# Editing a nanobody against an extradiol ring-cleavage dioxygenase

The target is an extradiol ring-cleavage dioxygenase from Actinomycetota, possibly just one domain of it. Its site is a mostly helical surface bordered by loops.

Target sequence: MSLDRFNPDLAVHRLVQELKRDRILREEFERDPAAVAERSGLSAAEVAAIRGRDFKALFELGMHPFLLGQLSRLIFGTTEGTATSAAAEALVASLRGEDAPAS

Starting nanobody (VHH): QVQLVESGGGLVQAGGSLRLSCAASGITGTLIAMGWYRQAPGKERELVAGILIPIDRSYYADSVKGRFTISRDNAKNTVYLQMNSLKPEDTAVYYCAADILRPDDGFYWGQGTQVTVSS

Numbering is sequential along each chain and follows no antibody scheme. Initially, target Phe66 is surrounded by CDR and framework side chains, CDR2 meets target Phe59, Leu68 and Leu95, and CDR3 reaches target Arg73.

None of these nanobodies has been made or assayed, and both structures and binding effects are predictions. Each round edits the template, the best design so far, and is compared with it.

## Round 1: p.Arg57Asn

CDR2 Arg57 only grazes target Asp4 and Phe59. The predicted effect of asparagine is neutral, so the template stays. Asn57 rests against target Phe59, while binder Arg102 loses its backbone hydrogen bond to target Arg73. Gains and losses may cancel.

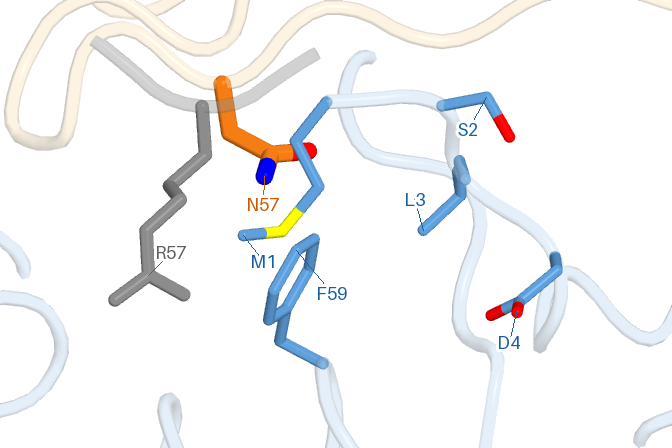
p.Arg57Asn, with the old side chain gray, the new one orange, and target residues, including Asp4 and Phe59, blue. Only one of the repeated predictions is pictured each time, with dashes for its possible hydrogen bonds; the discussion ignores those that don't recur across predictions.

## Round 2: p.Ile55Tyr + p.Arg57Asn + p.Tyr59Val

In CDR2, Ile55 touches target Leu95 and Arg96, Arg57 makes glancing contact, and Tyr59 covers target Asp4, Pro65 and Phe66. The set is computed to be neutral and is not kept.

Binder Tyr55 hydrogen-bonds to target Glu60, and binder Asn57 to target Arg5. However, binder Val59 does not reach target Phe66, and binder Pro54 loses its backbone bond to target Arg96, which may offset those gains.

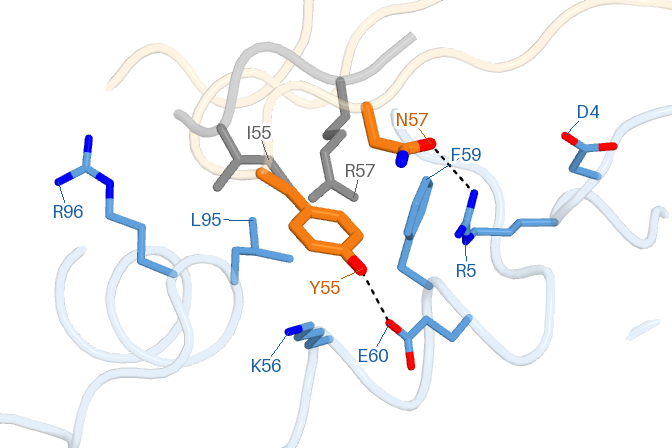
p.Ile55Tyr + p.Arg57Asn beside target Arg5, Phe59, Glu60 and Leu95.

## Round 3: p.Gly35Pro + p.Leu52Thr + p.Phe107Trp

CDR1 Gly35 brushes target Phe66, and CDR3 Phe107 presses against it. CDR2 Leu52 contacts target Phe59, Leu68 and Leu95. The predicted effect is strongly negative, and the edits are dropped. No reliable complex emerges. Backbone strain, lost hydrophobic packing and crowding are all possible causes.

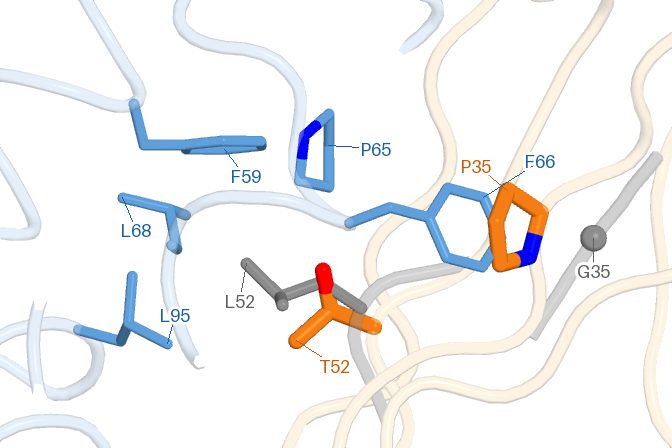
p.Gly35Pro + p.Leu52Thr overlaid on the template's pose, with target Phe59, Phe66, Leu68 and Leu95.

## Round 4: p.Ala33Asn

CDR1 Ala33 lies against target Phe66. Asparagine is computed to be favorable and enters the template. Asn33 packs against target Pro65 and Phe66 and hydrogen-bonds to the Pro65 backbone. Its short amide probably satisfies a carbonyl within a mostly nonpolar patch, outweighing the lost hydrogen bond between binder Tyr37 and target His64.

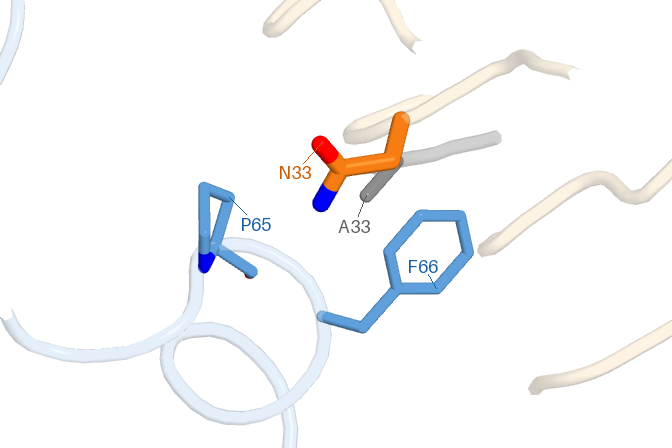
p.Ala33Asn beside target Pro65 and Phe66.

## Round 5: p.Asn33Pro + p.Ser58Thr + p.Asp99Tyr

Binder Asn33 bonds to the backbone of target Pro65, CDR2 Ser58 has no consistent partner, and CDR3 Asp99 touches target Phe66. Together the edits are computed to be highly unfavorable, leaving the template unchanged. The binding geometry is uncertain. Proline cannot donate asparagine's hydrogen bond, but this round isolates no single edit.

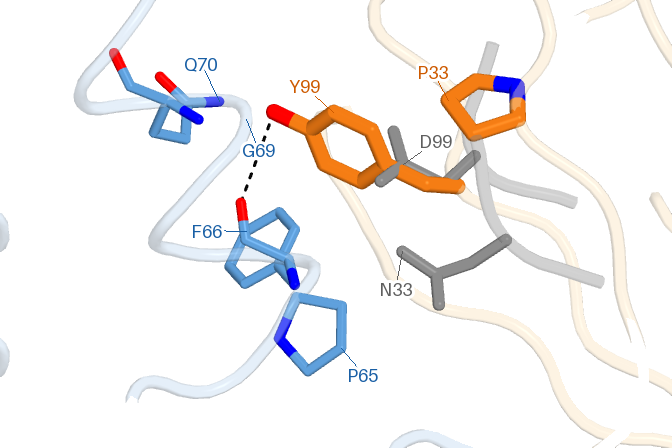
p.Asn33Pro + p.Asp99Tyr with target Pro65, Phe66, Gly69 and Gln70.

## Round 6: p.Asp99Trp

Binder Asp99, a small charged residue against target Phe66, becomes tryptophan. The predicted effect is strongly negative, so aspartate stays. There is no dependable pose to explain this, though the double ring may be too bulky for the space.

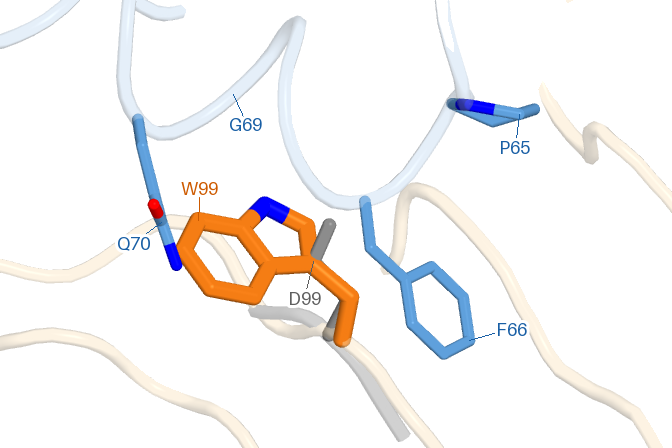
p.Asp99Trp near target Pro65, Phe66, Gly69 and Gln70.

## Round 7: p.Thr30Pro + p.Leu52Pro + p.Phe107Ser

CDR1 Thr30 meets target Ala88, CDR2 Leu52 meets target Phe59 and Leu95, and CDR3 Phe107 meets target Phe66. With a strongly negative predicted effect, the set is discarded. The nanobody cannot be placed with confidence. The prolines could distort its backbone, and serine removes an aromatic surface, but their contributions cannot be separated.

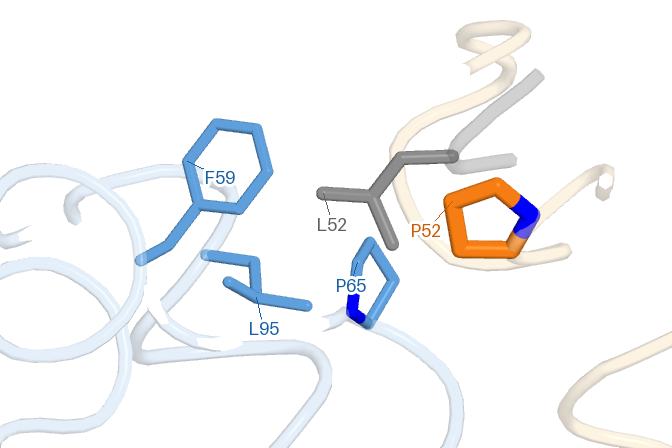
p.Leu52Pro with target Phe59, Pro65 and Leu95.

## Round 8: p.Pro54Phe + p.Tyr59Ile + p.Arg102Asp

CDR2 Pro54 sits on target Val92 and Leu95, its backbone bonded to target Arg96. Binder Tyr59 touches target Phe6, Pro65 and Phe66, and the backbone of CDR3 Arg102 bonds to target Arg73. The combination is computed to be highly unfavorable and is dropped. Without a trustworthy complex, disruption of the CDR2 turn by phenylalanine is only one possibility.

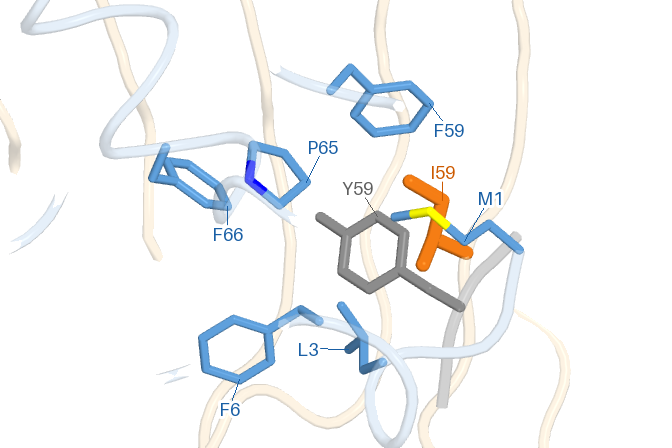
p.Tyr59Ile near target Leu3, Phe6, Pro65 and Phe66.

## Round 9: p.Asp99Tyr

Binder Asp99, next to target Phe66, now changes to tyrosine alone. The predicted effect is positive, and the edit is carried forward. Tyr99 contacts target Phe66, Gly69 and Gln70. A single uncharged ring probably covers this helical surface better than aspartate, without tryptophan's bulk. The loss in round 5 therefore seems to depend on one or both of its other edits.

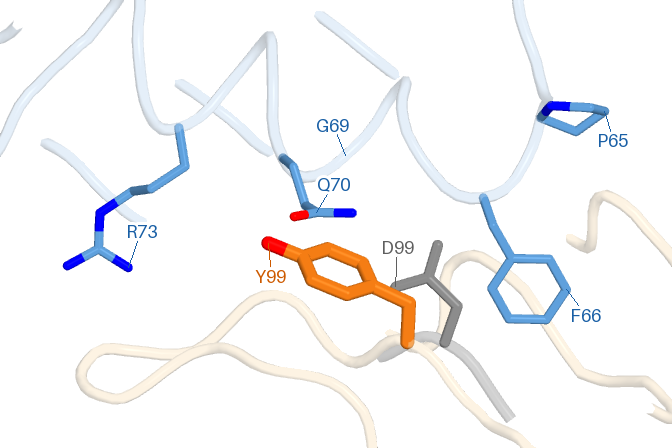
p.Asp99Tyr beside target Phe66, Gly69 and Gln70.

## Round 10: p.Tyr59Phe + p.Leu101Ile + p.Arg102Asp

Binder Tyr59 lies on target Pro65 and Phe66. CDR3 Leu101 touches target Arg73, Ala87 and Ala88, and the backbone of binder Arg102 bonds to target Arg73. Computed to be favorable, all three edits join the template.

Binder Phe59 keeps tyrosine's partners and adds target Leu3 and a backbone pairing with target Met1. Binder Ile101 trades target Arg73 for Gly69 and Thr84, while binder Asp102 retains the backbone bond. Better nonpolar fit and less charge repulsion near target Arg73 may both help, though no edit can be credited alone.

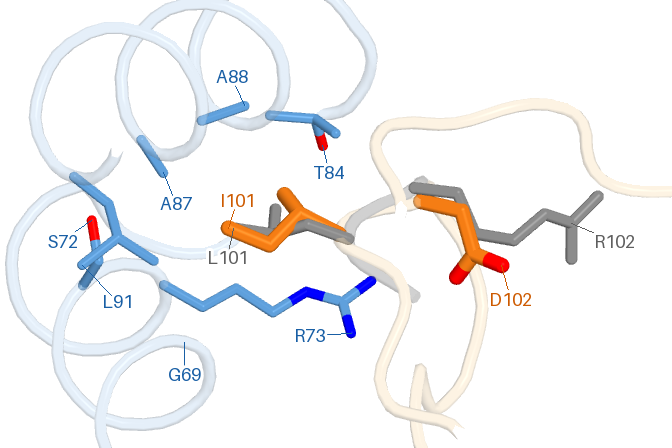
p.Leu101Ile + p.Arg102Asp among target Gly69, Arg73, Thr84, Ala87 and Ala88.

## Round 11: p.Ile55Thr + p.Ile100Glu + p.Phe107Val

Binder Ile55 contacts target Phe59, Leu95 and Arg96. In CDR3, Ile100 skims target Arg73 and Phe107 rests on target Phe66. The predicted effect is strongly negative, and the template stands.

Binder Thr55 retains only target Leu95, binder Glu100 finds no stable partner, and binder Val107 loses target Phe66. Thinner packing at both hydrophobic patches is a likely cause.

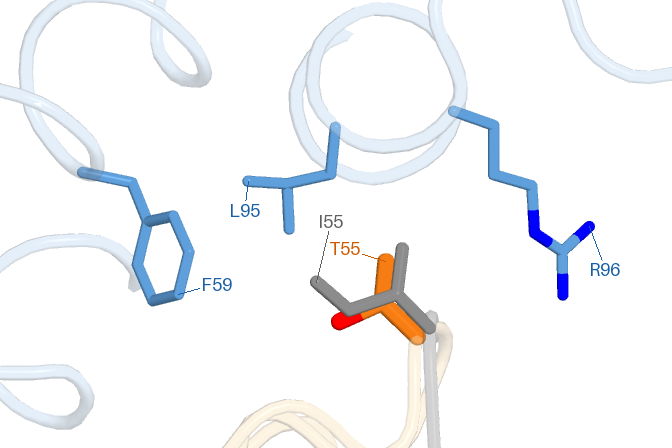
p.Ile55Thr with target Phe59, Leu95 and Arg96.

## Round 12: p.Pro103Lys

CDR3 Pro103 lies at the fringe of target Arg73 and Thr84. Lysine is computed to be neutral and is not adopted. It only grazes target Arg73 and Glu80, suggesting that this side chain contributes little to the interface.

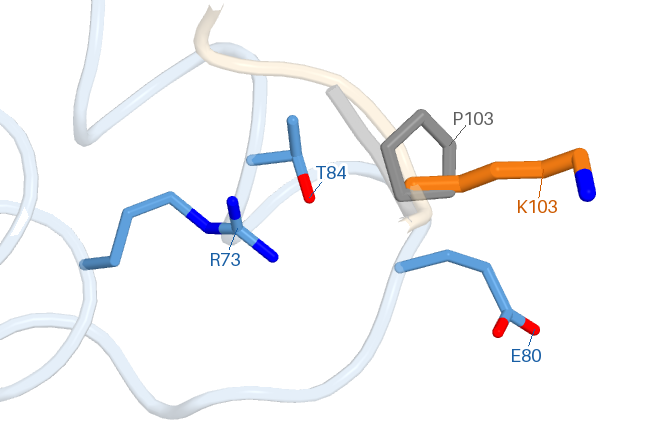
p.Pro103Lys near target Arg73, Glu80 and Thr84.

## Round 13: p.Phe107Gly

This edit removes the ring that binder Phe107 holds against target Phe66. Its predicted effect is negative, so phenylalanine remains. Gly107 makes no lasting contact, and binder Ile101 loses target Ala87. The ring probably helps enclose target Phe66 and may also brace CDR3.

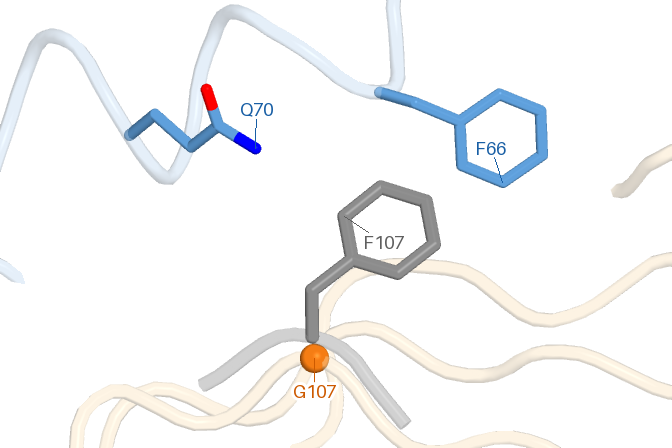
p.Phe107Gly with target Phe66 and Gln70.

## Round 14: p.Asp102Gly

Binder Asp102 hydrogen-bonds through its backbone to target Arg73. Glycine is computed to be unfavorable and is left out. The bond disappears, and Gly102 merely brushes target Thr84, although binder Asp105 gains a salt bridge to target Arg73. Since arginine and aspartate both support the backbone bond, glycine's flexibility may be what disrupts it.

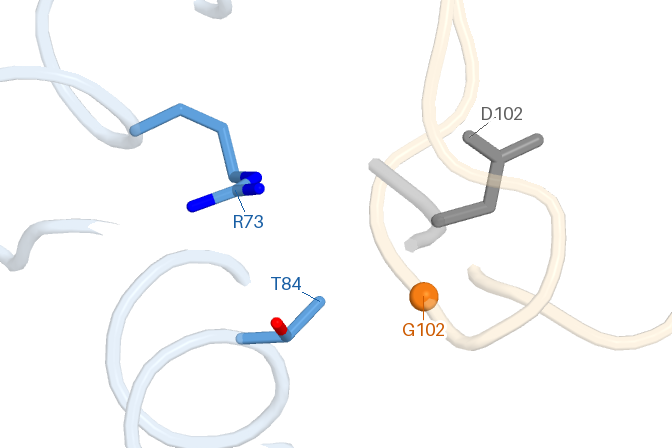
p.Asp102Gly beside target Arg73 and Thr84.

## Round 15: p.Tyr99Trp

Binder Tyr99 spans target Phe66, Gly69 and Gln70. Enlarging it has a strongly negative predicted effect, and tyrosine is retained. Trp99 still touches target Gly69 and Gln70 but loses Phe66. Together with round 6, this suggests that the space suits one ring and cannot seat the wider indole.

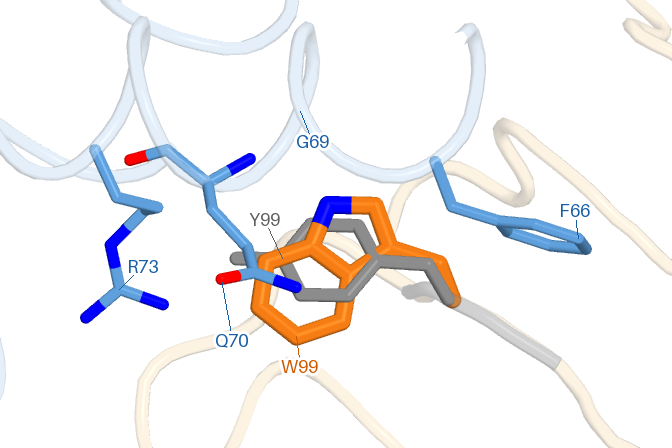
p.Tyr99Trp with target Phe66, Gly69, Gln70 and Arg73.

## Round 16: p.Ser58Met

Binder Ser58 now pairs backbone to backbone with target Met1. For methionine the predicted effect is neutral, and serine stays. Binder Met58 loses the pairing and only skims target Met1 and Ser2, so this bond to the possibly mobile chain end seems to matter little.

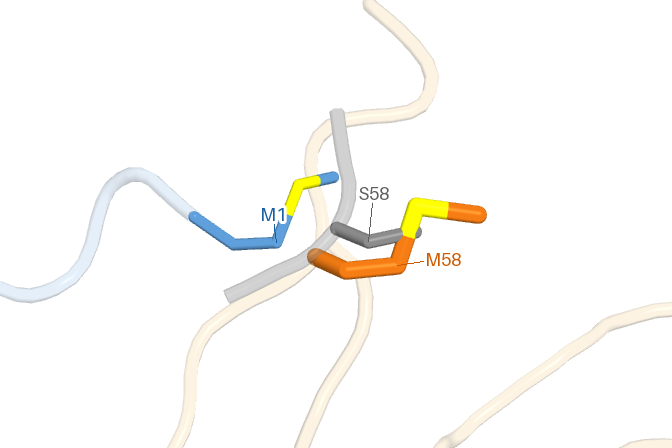
p.Ser58Met next to target Met1.

## Round 17: p.Arg57Tyr + p.Phe59Asn + p.Gly106Leu

Binder Arg57 touches target Met1 and Phe59. The binder's own Phe59 pairs with the backbone of target Met1 and covers target Leu3, Pro65 and Phe66, while CDR3 Gly106 grazes target Arg73. The set is computed to be highly unfavorable and is rejected.

Binder Tyr57 keeps only target Phe59, binder Asn59 keeps only target Leu3, and binder Leu106 has no consistent contact. Uncovering target Pro65 and Phe66 plausibly contributes, although the other edits may share the cost.

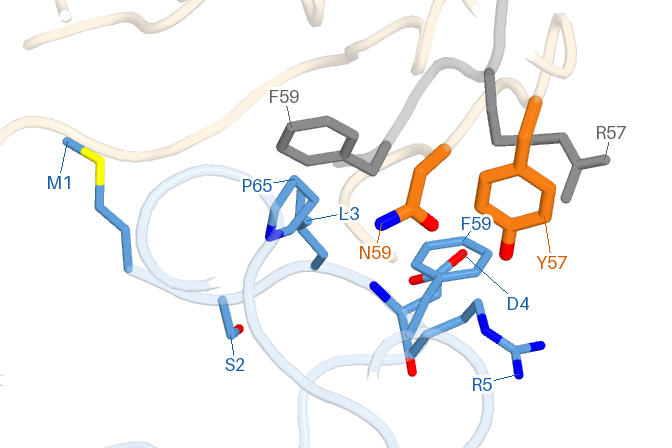
p.Arg57Tyr + p.Phe59Asn near target Met1, Leu3, Phe59 and Pro65.

## Round 18: p.Asn33Met

Binder Asn33 bonds to the backbone of target Pro65 and touches target Phe66. The predicted effect of methionine is negative, so asparagine is kept. Met33 leans on target Pro65 but loses both the bond and the Phe66 contact. Extra nonpolar bulk apparently cannot replace a well-placed hydrogen-bond donor.

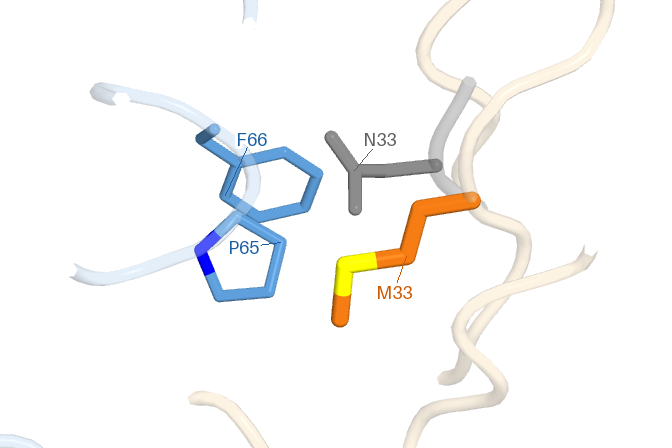
p.Asn33Met beside target Pro65 and Phe66.

## Round 19: p.Ile32Phe + p.Ser58Ile + p.Ala98Val

CDR1 Ile32 contacts target Leu91, CDR2 Ser58 pairs with target Met1, and CDR3 Ala98 just reaches target Phe66. The edits are computed to be highly unfavorable and are not kept. Each adds bulk, so crowding is conceivable, but there is no reliable arrangement to show the cause.

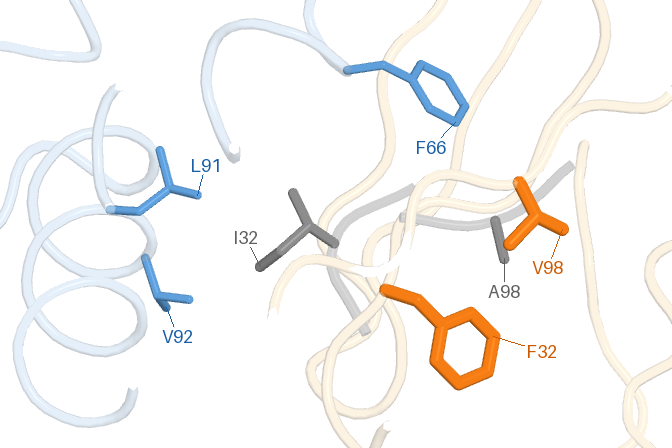
p.Ile32Phe + p.Ala98Val with target Phe66, Leu91 and Val92.

## The resulting design

The best design is the template from round 10, carrying p.Ala33Asn + p.Tyr59Phe + p.Asp99Tyr + p.Leu101Ile + p.Arg102Asp. Relative to the start, the predicted effect is strongly positive, and the interface is modelled with confidence.

Final sequence: QVQLVESGGGLVQAGGSLRLSCAASGITGTLINMGWYRQAPGKERELVAGILIPIDRSFYADSVKGRFTISRDNAKNTVYLQMNSLKPEDTAVYYCAAYIIDPDDGFYWGQGTQVTVSS

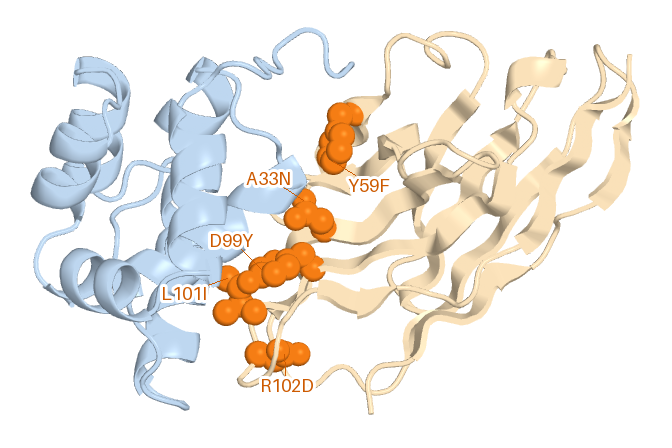
The whole final complex, with the target pale blue, the binder pale orange, and side chains that differ from the start as orange spheres.

## What this target wants from a binder

The predictions favor a close-fitting, largely aromatic enclosure for target Phe66, formed by binder Asn33, Tyr37, Leu47, Phe59, Ala97, Tyr99 and Phe107. Single edits give the clearest evidence. They favor a short hydrogen-bond donor at binder position 33, tyrosine over aspartate or tryptophan at 99, and keeping the ring at 107.

The best model also sets binder Leu52, Pro54 and Ile55 against the nonpolar patch of target Phe59, Leu68, Val92 and Leu95, and binder Ile101 against target Gly69, Thr84, Ala87 and Ala88. Hydrophobic side chains appear suitable there and at binder position 59, though these positions change only in combinations. Near target Arg73, the predictions favor a residue at binder position 102 that preserves the backbone bond, such as aspartate. Binder positions 57, 58 and 103 each tolerate the single edit tried.

The predictions argue against giving the binder tryptophan at 99, methionine at 33, or glycine at 102 or 107. New prolines in CDR1 or CDR2 also warrant caution: every set containing one is computed to be highly unfavorable, although none is examined alone.